Client: The target is a glyceraldehyde 3-phosphate dehydrogenase NAD-binding domain-containing protein from Gammaproteobacteria.

Target sequence: MAYRIAINGYGRIGQCVLRALVERAEPRLEVVAINELSGLDTIAYLTRYDTTHGGFPARVEVNGDHLVVDDRAIRVLSEPDPSRLPWRELGIDLVLECSGS

Starting nanobody: QVQLQESGGGSVQAGGSLTLSCAASGYTSSILSMGWFRQAPGKENEGVAAIILIIDLTTYADSVKGRFTISRDNAKDTVYLRMNSLKPEDTAIYYCASSSKASPYERFFDYWGQGTQVTVSS

This is the structural model for those sequences.
């Protein structure tokens, strides 16, 4: 059973964290959610075209309200109030705090 | 509640290596992340490397990726920064820090060491 990870915030730091998790390719860790106010299409663009790192090391697609990285779906939320985030309902084991504000 | 002590700083010629150590003490069960930050004269503080302990996730600044490695002791409470291929631009005071959040982001780091000087001469 995978350890379920959420990323809160998807600026420069959040992007670095996702890249590091994907590069590690650890099957026992799974990114299942990202919370970011700027929206899914912006997140997908930023993930694909991180020129600082020479492109993202995986295929990135959008499907519904999910960012799909290779064949793993990541639910994208845009909740400004951290107390309203549904981490328990999503079965999150660890939240990575990456928000600038 | 948490005390951090760095060691291993010093002077080295460009191309050389150093390993920094950071020992945590006090209420160490609260620590979810540890990291290394640096400040060069006249520059803003810069995150260098961090580790999120429970999942062993490491992150690096672009300027040090491939040259620096953060690691931890399996006996816990100590992290290391192995710095290879050092450049004069790496000259800075290096600070160890810890966080009660799982984050590499400086703003979440609560406790800081006193810093150790690293000087890289050409």
């Amino acid at each position: 059973m995978a350890y379920r990870i959420a990323i809160n915030g998807y600026g420069r730091i959040g992007q670095c964290v996702l890249r590091a998790l994907v590069e590690r390719a650890e099957p026992r860790l799974e990114v299942v959610a990202i919370n970011e106010l700027s929206g899914l299409d912006t997140i997908a663009y930023l993930t694909r075209y991180d020129t600082t790192h020479g492109g993202f090391p995986a295929r990135v697609e959008v499907n519904g309200d999910h960012l799909v990285v290779d064949d793993r779906a990541i639910r994208v939320l845009s909740e400004p109030d951290p107390s309203r985030l549904p981490w328990r309902e999503l079965g999150i084991d660890l939240v990575l705090e990456c928000s600038g504000s | 509640q948490v005390q951090l002590q760095e060691s291993g700083g010093g002077s080295v010629q460009a191309g050389g290596s150093l390993t920094l150590s950071c020992a945590a003490s006090g209420y160490t069960s609260s620590i979810l992340s540890m990291g290394w930050f640096r400040q060069a004269p006249g520059k803003e503080n810069e995150g260098v490397a961090a580790i999120i302990l429970i999942i062993d996730l490491t992150t690096y600044a672009d300027s040090v990726k491939g040259r620096f490695t953060i690691s931890r002791d399996n006996a816990k409470d100590t992290v290391y920064l192995r710095m290879n291929s050092l450049k004069p631009e790496d000259t800075a005071i290096y600070y160890c820090a810890s966080s009660s959040k799982a984050s590499p982001y400086e703003r979440f780091f609560d406790y800081w060491g006193q810093g150790t000087q690293v000087t890289v001469s050409s």

Consultant: Every structure and binding outcome here comes from computation, not from experimental measurement.

Client: Numbering each chain sequentially, what happens if the nanobody's isoleucine 54 goes to proline, proline 104 to glycine and phenylalanine 108 to leucine?

Consultant: Predicted binding is greatly reduced. In the starting design, Ile54 in CDR2 rests on target Leu94, while in CDR3 Pro104 meets target Ile13 and Val17, and Phe108 lies against target Glu97. The candidate has no reliable docked position. Moving proline's rigidity from one loop to another could reshape both, but no single mutation can be blamed.

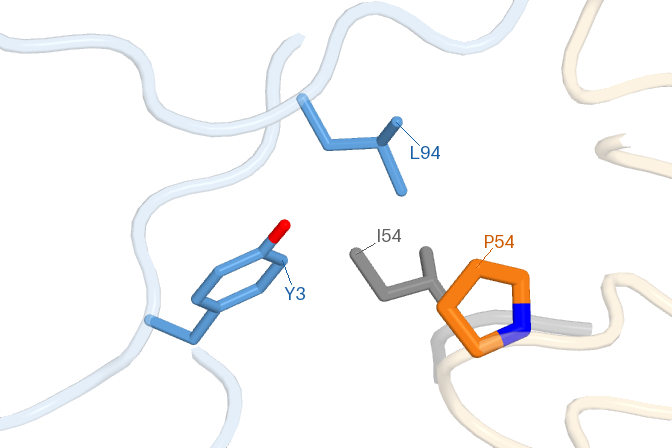
Isoleucine 54 to proline, overlaid on the earlier pose near target Tyr3 and Leu94, with the old side chain gray, the new one orange and target residues blue. These views use one predicted model apiece and draw its polar contacts as dashes; a bond that most other predictions lack is treated as absent in the text.

Client: What about aspartate 56 to glutamate, leucine 57 to arginine and phenylalanine 108 to tyrosine?

Consultant: That scores far below the starting design, with no dependable pose. Binder Asp56 makes a backbone hydrogen bond to target Arg24, and binder Leu57 covers Ala20 and Leu21 on the same target helix. Arginine may be a poor match for that nonpolar patch, though its effect isn't isolated.

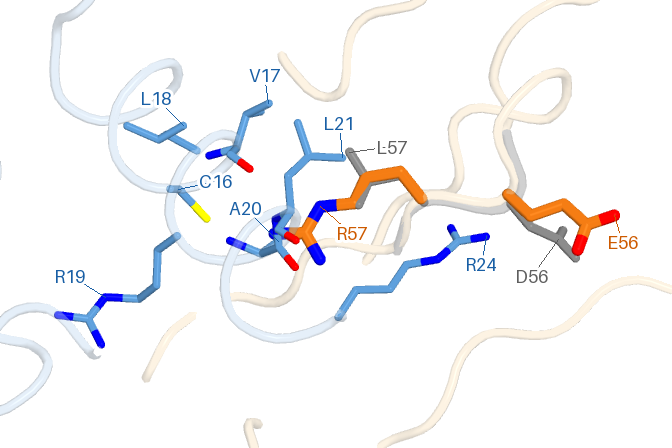
Leucine 57 to arginine and aspartate 56 to glutamate, overlaid on the earlier pose beside target Ala20, Leu21 and Arg24.

Client: And leucine 57 to proline alone?

Consultant: The calculation strongly disfavors it. No convincing complex forms. Proline has less reach toward target Ala20 and Leu21 and constrains the backbone, so it may distort CDR2 as well.

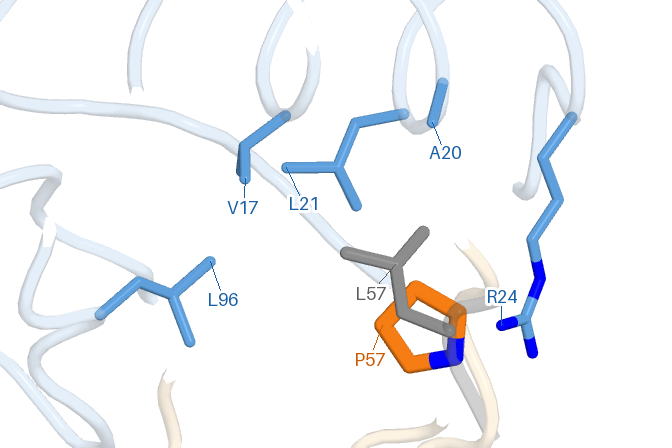
Leucine 57 to proline, overlaid on the earlier pose near target Val17, Ala20 and Leu21.

Client: How does aspartate 56 to tryptophan fare?

Consultant: It is predicted to be harmful. The backbone hydrogen bond to target Arg24 survives, but the large ring adds no contact, and binder Arg107 stops resting on target Gly100. Losing a negative charge near Arg24 might also matter.

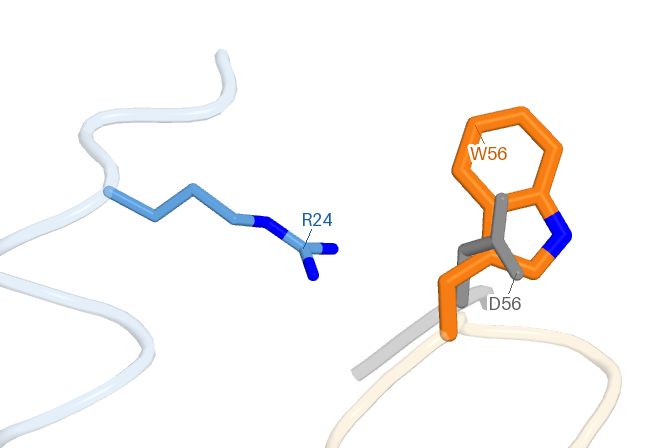
Aspartate 56 to tryptophan beside target Arg24.

Client: Suppose leucine 57 goes to tyrosine.

Consultant: Predicted binding is improved, and this becomes the working design. Tyr57 keeps target Ala20 and trades Leu21 for Cys16 and Val17. Its broad ring plausibly covers the helix face well enough to offset losses elsewhere: binder Ile52 leaves target Leu96, and binder Ile55 leaves target Tyr3 and Leu94.

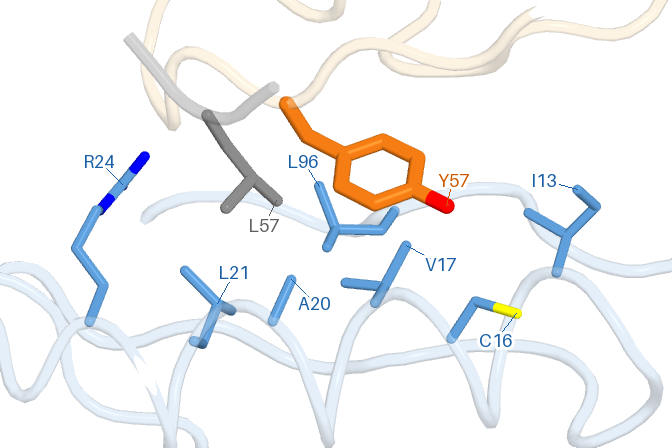
Leucine 57 to tyrosine among target Cys16, Val17, Ala20 and Leu21.

Client: From there, what about tyrosine 57 to arginine, serine 103 to aspartate and phenylalanine 108 to tryptophan?

Consultant: The candidate scores far below the working design and cannot be placed reliably. Binder Ser103 lies against target Glu97 and hydrogen-bonds to its backbone, so aspartate there could bring like charges together. Arginine again puts charge by the nonpolar helix face, and tryptophan adds bulk beside Glu97. Any of these could contribute.

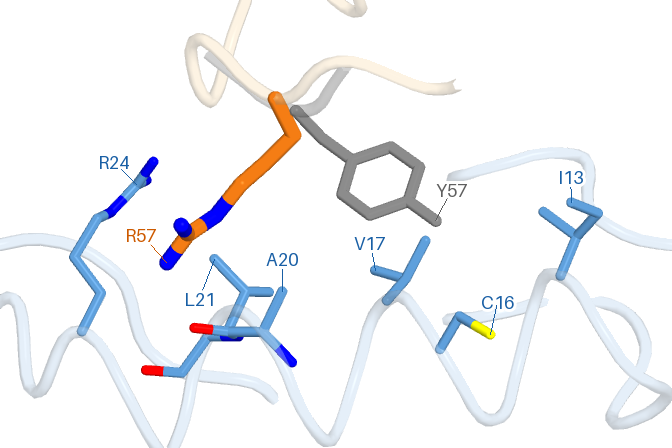
Tyrosine 57 to arginine, overlaid on the earlier pose by target Cys16, Val17 and Ala20.

Client: What do leucine 32 to glutamate, isoleucine 54 to threonine and tyrosine 105 to glutamate do?

Consultant: Predicted binding is essentially unchanged, so the working design stays. Position 32, in CDR1, only grazes target Leu94 before and after. Thr54 gives up isoleucine's packing on target Tyr3 and just brushes Leu94. Tyr105 covers target Ile13 and the Cys98 to Gly100 loop, whereas Glu105 keeps Ile13 and hydrogen-bonds to the Gly100 backbone.

Elsewhere, binder Ile52 regains target Leu96, binder Tyr57 loses target Cys16, and binder Arg107 loses hydrogen bonds to the backbone of target Ser99 and Ser101. Gains and losses seem to cancel.

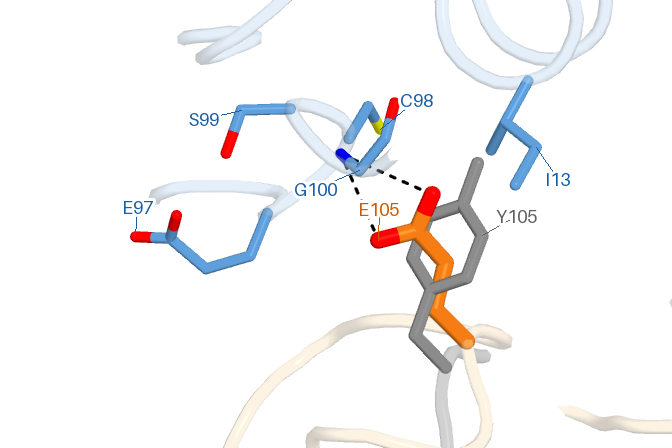
Tyrosine 105 to glutamate near target Ile13 and residues Glu97 to Gly100.

Client: Next, tyrosine 57 to threonine, tyrosine 105 to aspartate and phenylalanine 108 to asparagine?

Consultant: Together they are predicted to be very harmful. Three aromatic rings give way to short polar groups, and no trustworthy pose remains. The likely cost is lost coverage of the target's helix, its Cys98 to Gly100 loop and Glu97 all at once.

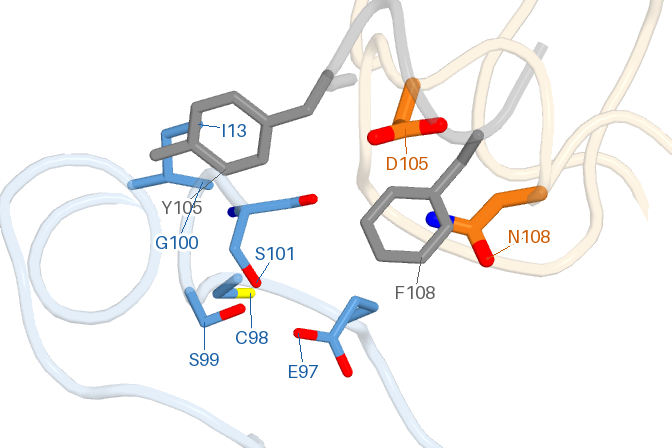
Tyrosine 105 to aspartate and phenylalanine 108 to asparagine, with target Ile13 and residues Glu97 to Ser101.

Client: What does tyrosine 105 to glutamate do by itself?

Consultant: Predicted binding is sharply reduced, and the docking becomes uncertain. Losing the ring over target Ile13 and the neighboring loop may be costly here. Yet the same mutation was tolerated alongside binder Glu32 and Thr54, so its effect appears to depend on the rest of the nanobody.

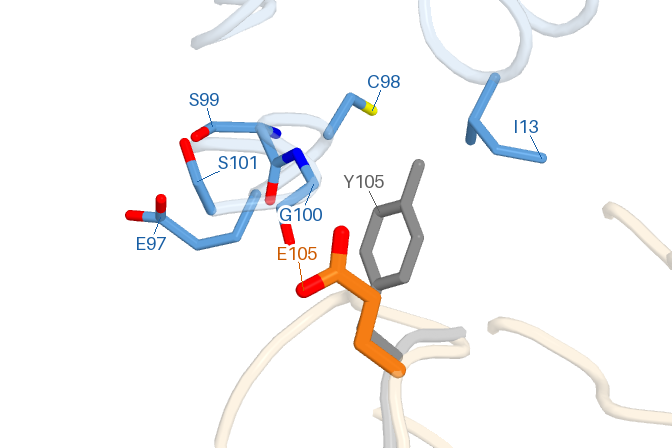
Tyrosine 105 to glutamate, overlaid on the earlier pose beside target Ile13, Cys98, Ser99 and Gly100.

Client: How about isoleucine 54 to valine, serine 103 to tyrosine and tyrosine 105 to phenylalanine?

Consultant: This is heavily disfavored by the calculation. The nanobody docks differently: position 54 moves from target Tyr3 and Leu94 to Arg24 and Glu26, Tyr103 only skims target Tyr3, and Phe105 has no stable partner. Perhaps tyrosine cannot fit where serine bonds to target Glu97, but the three effects are inseparable.

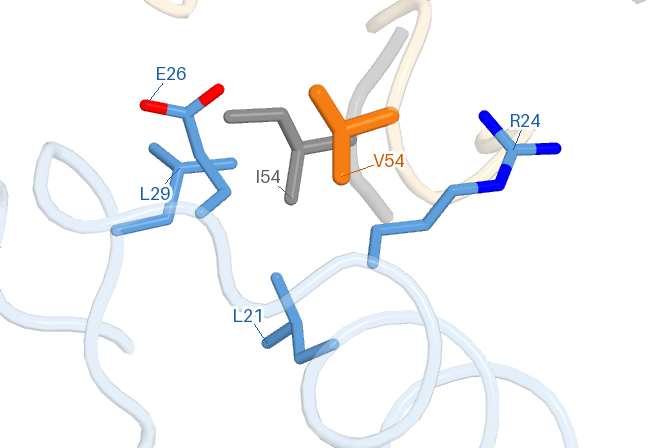
Isoleucine 54 to valine near target Arg24 and Glu26, with the old binder overlaid on the new pose.

Client: And tyrosine 57 to leucine, alanine 102 to valine and tyrosine 105 to aspartate?

Consultant: It scores far below the working design, without a credible pose. Binder Ala102 nestles against target Leu94 and Leu96 while pairing backbone to backbone with Glu97. Branched valine could crowd that pairing, although both lost tyrosine rings also have target contacts.

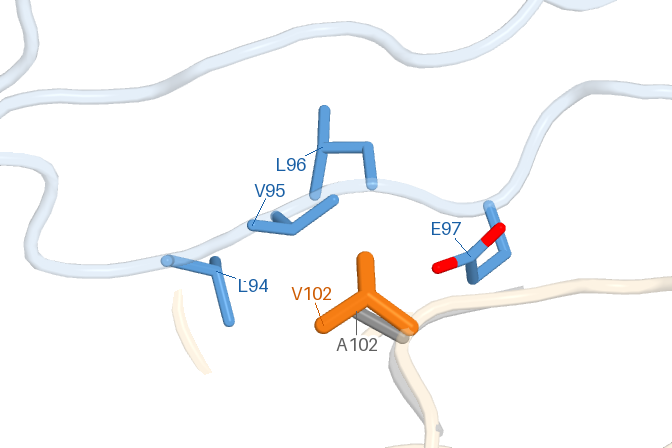
Alanine 102 to valine, overlaid on the earlier pose along target Leu94 to Glu97.

Client: What comes of leucine 32 to glutamate, tyrosine 57 to leucine and tyrosine 105 to glutamate?

Consultant: The combination is favored by the calculation and becomes the working design. Leu57 returns to target Ala20 and Leu21. Binder Ile52 recovers target Leu96, and binder Ile55 recovers target Tyr3 and Leu94, though binder Ile54 loses Tyr3 and binder Ala102 loses Leu96. Glu105 lies on target Ile13, Cys98 and Ser99, presumably using its methylene groups.

Glu32 has no lasting target contact. It accompanies Glu105 in both candidates that tolerate that residue, but the contacts don't explain the link.

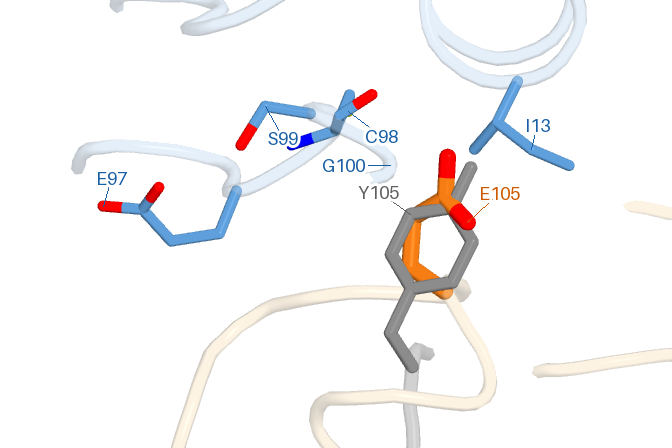
Tyrosine 105 to glutamate against target Ile13, Cys98 and Ser99.

Client: On that design, what about isoleucine 55 to serine, alanine 102 to glycine and phenylalanine 108 to tyrosine?

Consultant: Predicted binding is drastically reduced, with no settled pose. Binder Ile55 fills a hydrophobic cluster of target Tyr3, Leu29, Leu94 and Leu96, which small, polar serine would probably leave empty. Glycine removes the methyl group touching target Leu94, and tyrosine adds a hydroxyl near target Glu97. Their individual shares are unknown.

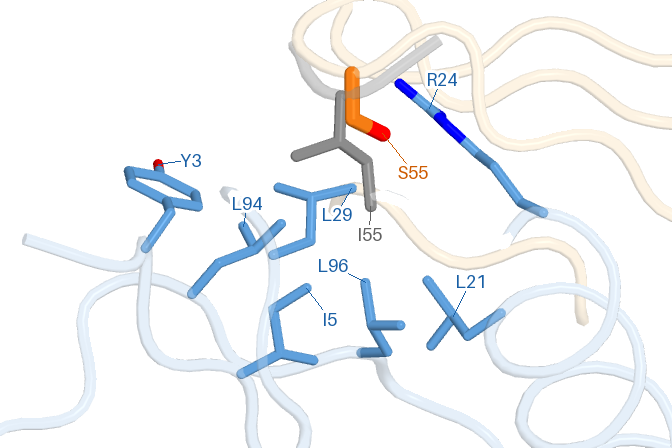
Isoleucine 55 to serine, overlaid on the earlier pose among target Tyr3, Leu29, Leu94 and Leu96.

Client: What if the only mutation is alanine 102 to leucine?

Consultant: That is predicted to be severely harmful. No reliable complex emerges, even though leucine would suit target Leu94 chemically. The backbone pairing with target Glu97 probably holds this position too close to the strand for a larger side chain.

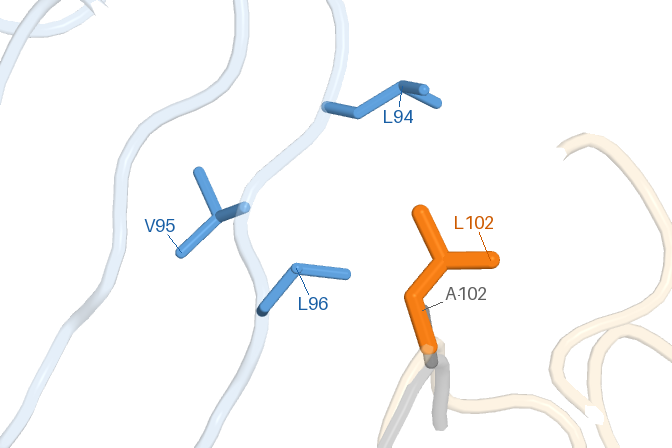
Alanine 102 to leucine beside target Leu94, Val95 and Leu96.

Client: And alanine 102 to asparagine?

Consultant: It also scores far below the working design and has no dependable pose. Asparagine puts a polar amide by target Leu94. Since polar and nonpolar replacements both fare badly, size looks like the shared problem.

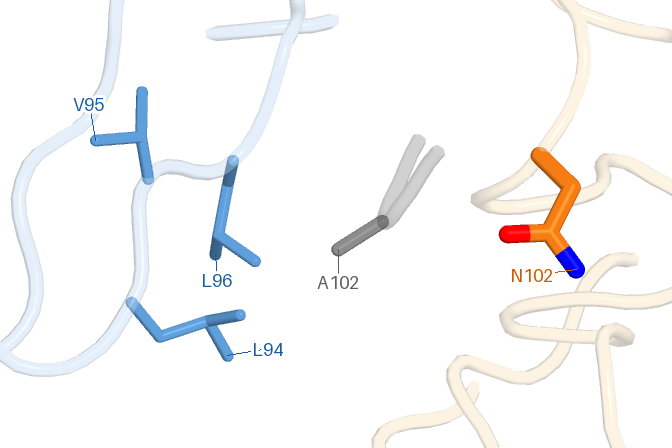
Alanine 102 to asparagine, overlaid on the earlier pose by target Leu94, Val95 and Leu96.

Client: What about isoleucine 54 to serine, threonine 58 to isoleucine and threonine 59 to valine?

Consultant: These are predicted to be helpful together, and they carry into the working design. Val59 adds target Cys16 to threonine's contact with Val17, and swapping a hydroxyl for a methyl plausibly suits that nonpolar surface. Ser54 retains only a light touch on target Leu94, and position 58 remains marginal at target Ala20.

In the framework, binder Asp62 leaves target Thr52 and His53 and gains a salt bridge to target Arg19. No mutation can take sole credit.

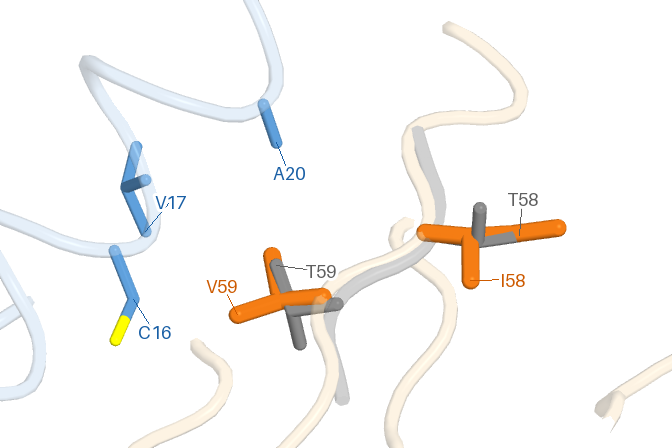
Threonine 59 to valine and threonine 58 to isoleucine near target Cys16, Val17 and Ala20.

Client: How do isoleucine 55 to leucine, isoleucine 58 to arginine and glutamate 105 to aspartate compare?

Consultant: Predicted binding is reduced. Leu55 keeps isoleucine's contacts and adds target Ile5 and Leu96, while Arg58 still only brushes target Ala20. The shorter Asp105 holds target Ile13 but loses Cys98 and Ser99, and binder Arg107 loses a hydrogen bond to Ser99. A looser hold on that loop may outweigh the extra packing.

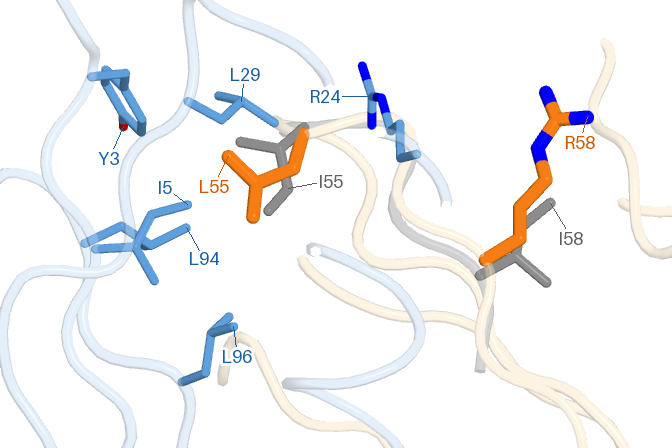
Isoleucine 55 to leucine and isoleucine 58 to arginine, with target Tyr3, Ile5, Arg24, Leu29, Leu94 and Leu96.

Client: Which design is best overall?

Consultant: The working design with Glu32, Ser54, Ile58, Val59 and Glu105, and with the original leucine restored at 57. It scores far above the start, and its interface is predicted with confidence.

Final sequence: QVQLQESGGGSVQAGGSLTLSCAASGYTSSIESMGWFRQAPGKENEGVAAIILSIDLIVYADSVKGRFTISRDNAKDTVYLRMNSLKPEDTAIYYCASSSKASPEERFFDYWGQGTQVTVSS

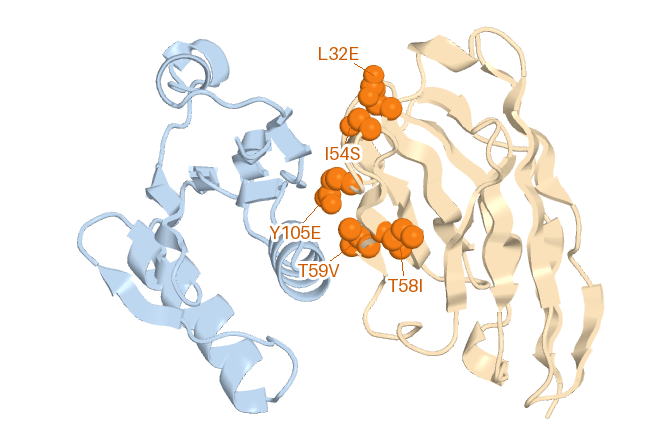
The final complex, with the target pale blue, the binder pale orange and side chains that differ from the start as orange spheres.

Client: So what does this target want from a binder?

Consultant: The predictions favor hydrophobic CDR2 side chains across the target's helix and strands. Binder Ile52 meets target Leu96, Ile55 meets Tyr3, Leu29 and Leu94, Leu57 covers Ala20 and Leu21, and Val59 covers Cys16 and Val17. Tyrosine also suits 57, and 54 can be small and polar. Binder residues 55 and 56 make backbone hydrogen bonds to target Arg24, while framework Asp62 pairs with target Arg12 and Arg19, and Lys65 with target Glu23.

In CDR3, they favor small Ala102 and Ser103 bonding along target Glu97, with binder Phe108 alongside and binder Pro104 on target Ile13 and Val17. Binder positions 105 and 107 hold the target's Cys98 to Gly100 loop. Arginine serves at 107, and 105 takes tyrosine, or glutamate in designs that also carry Glu32.

The clearest things to avoid, by these predictions, are larger side chains at 102, proline at 57 and tryptophan at 56. Arginine at 57, serine at 55, aspartate at 105 and replacements of Ser103 or Phe108 also appear only in disfavored candidates, but always with other mutations, so those warnings are less certain.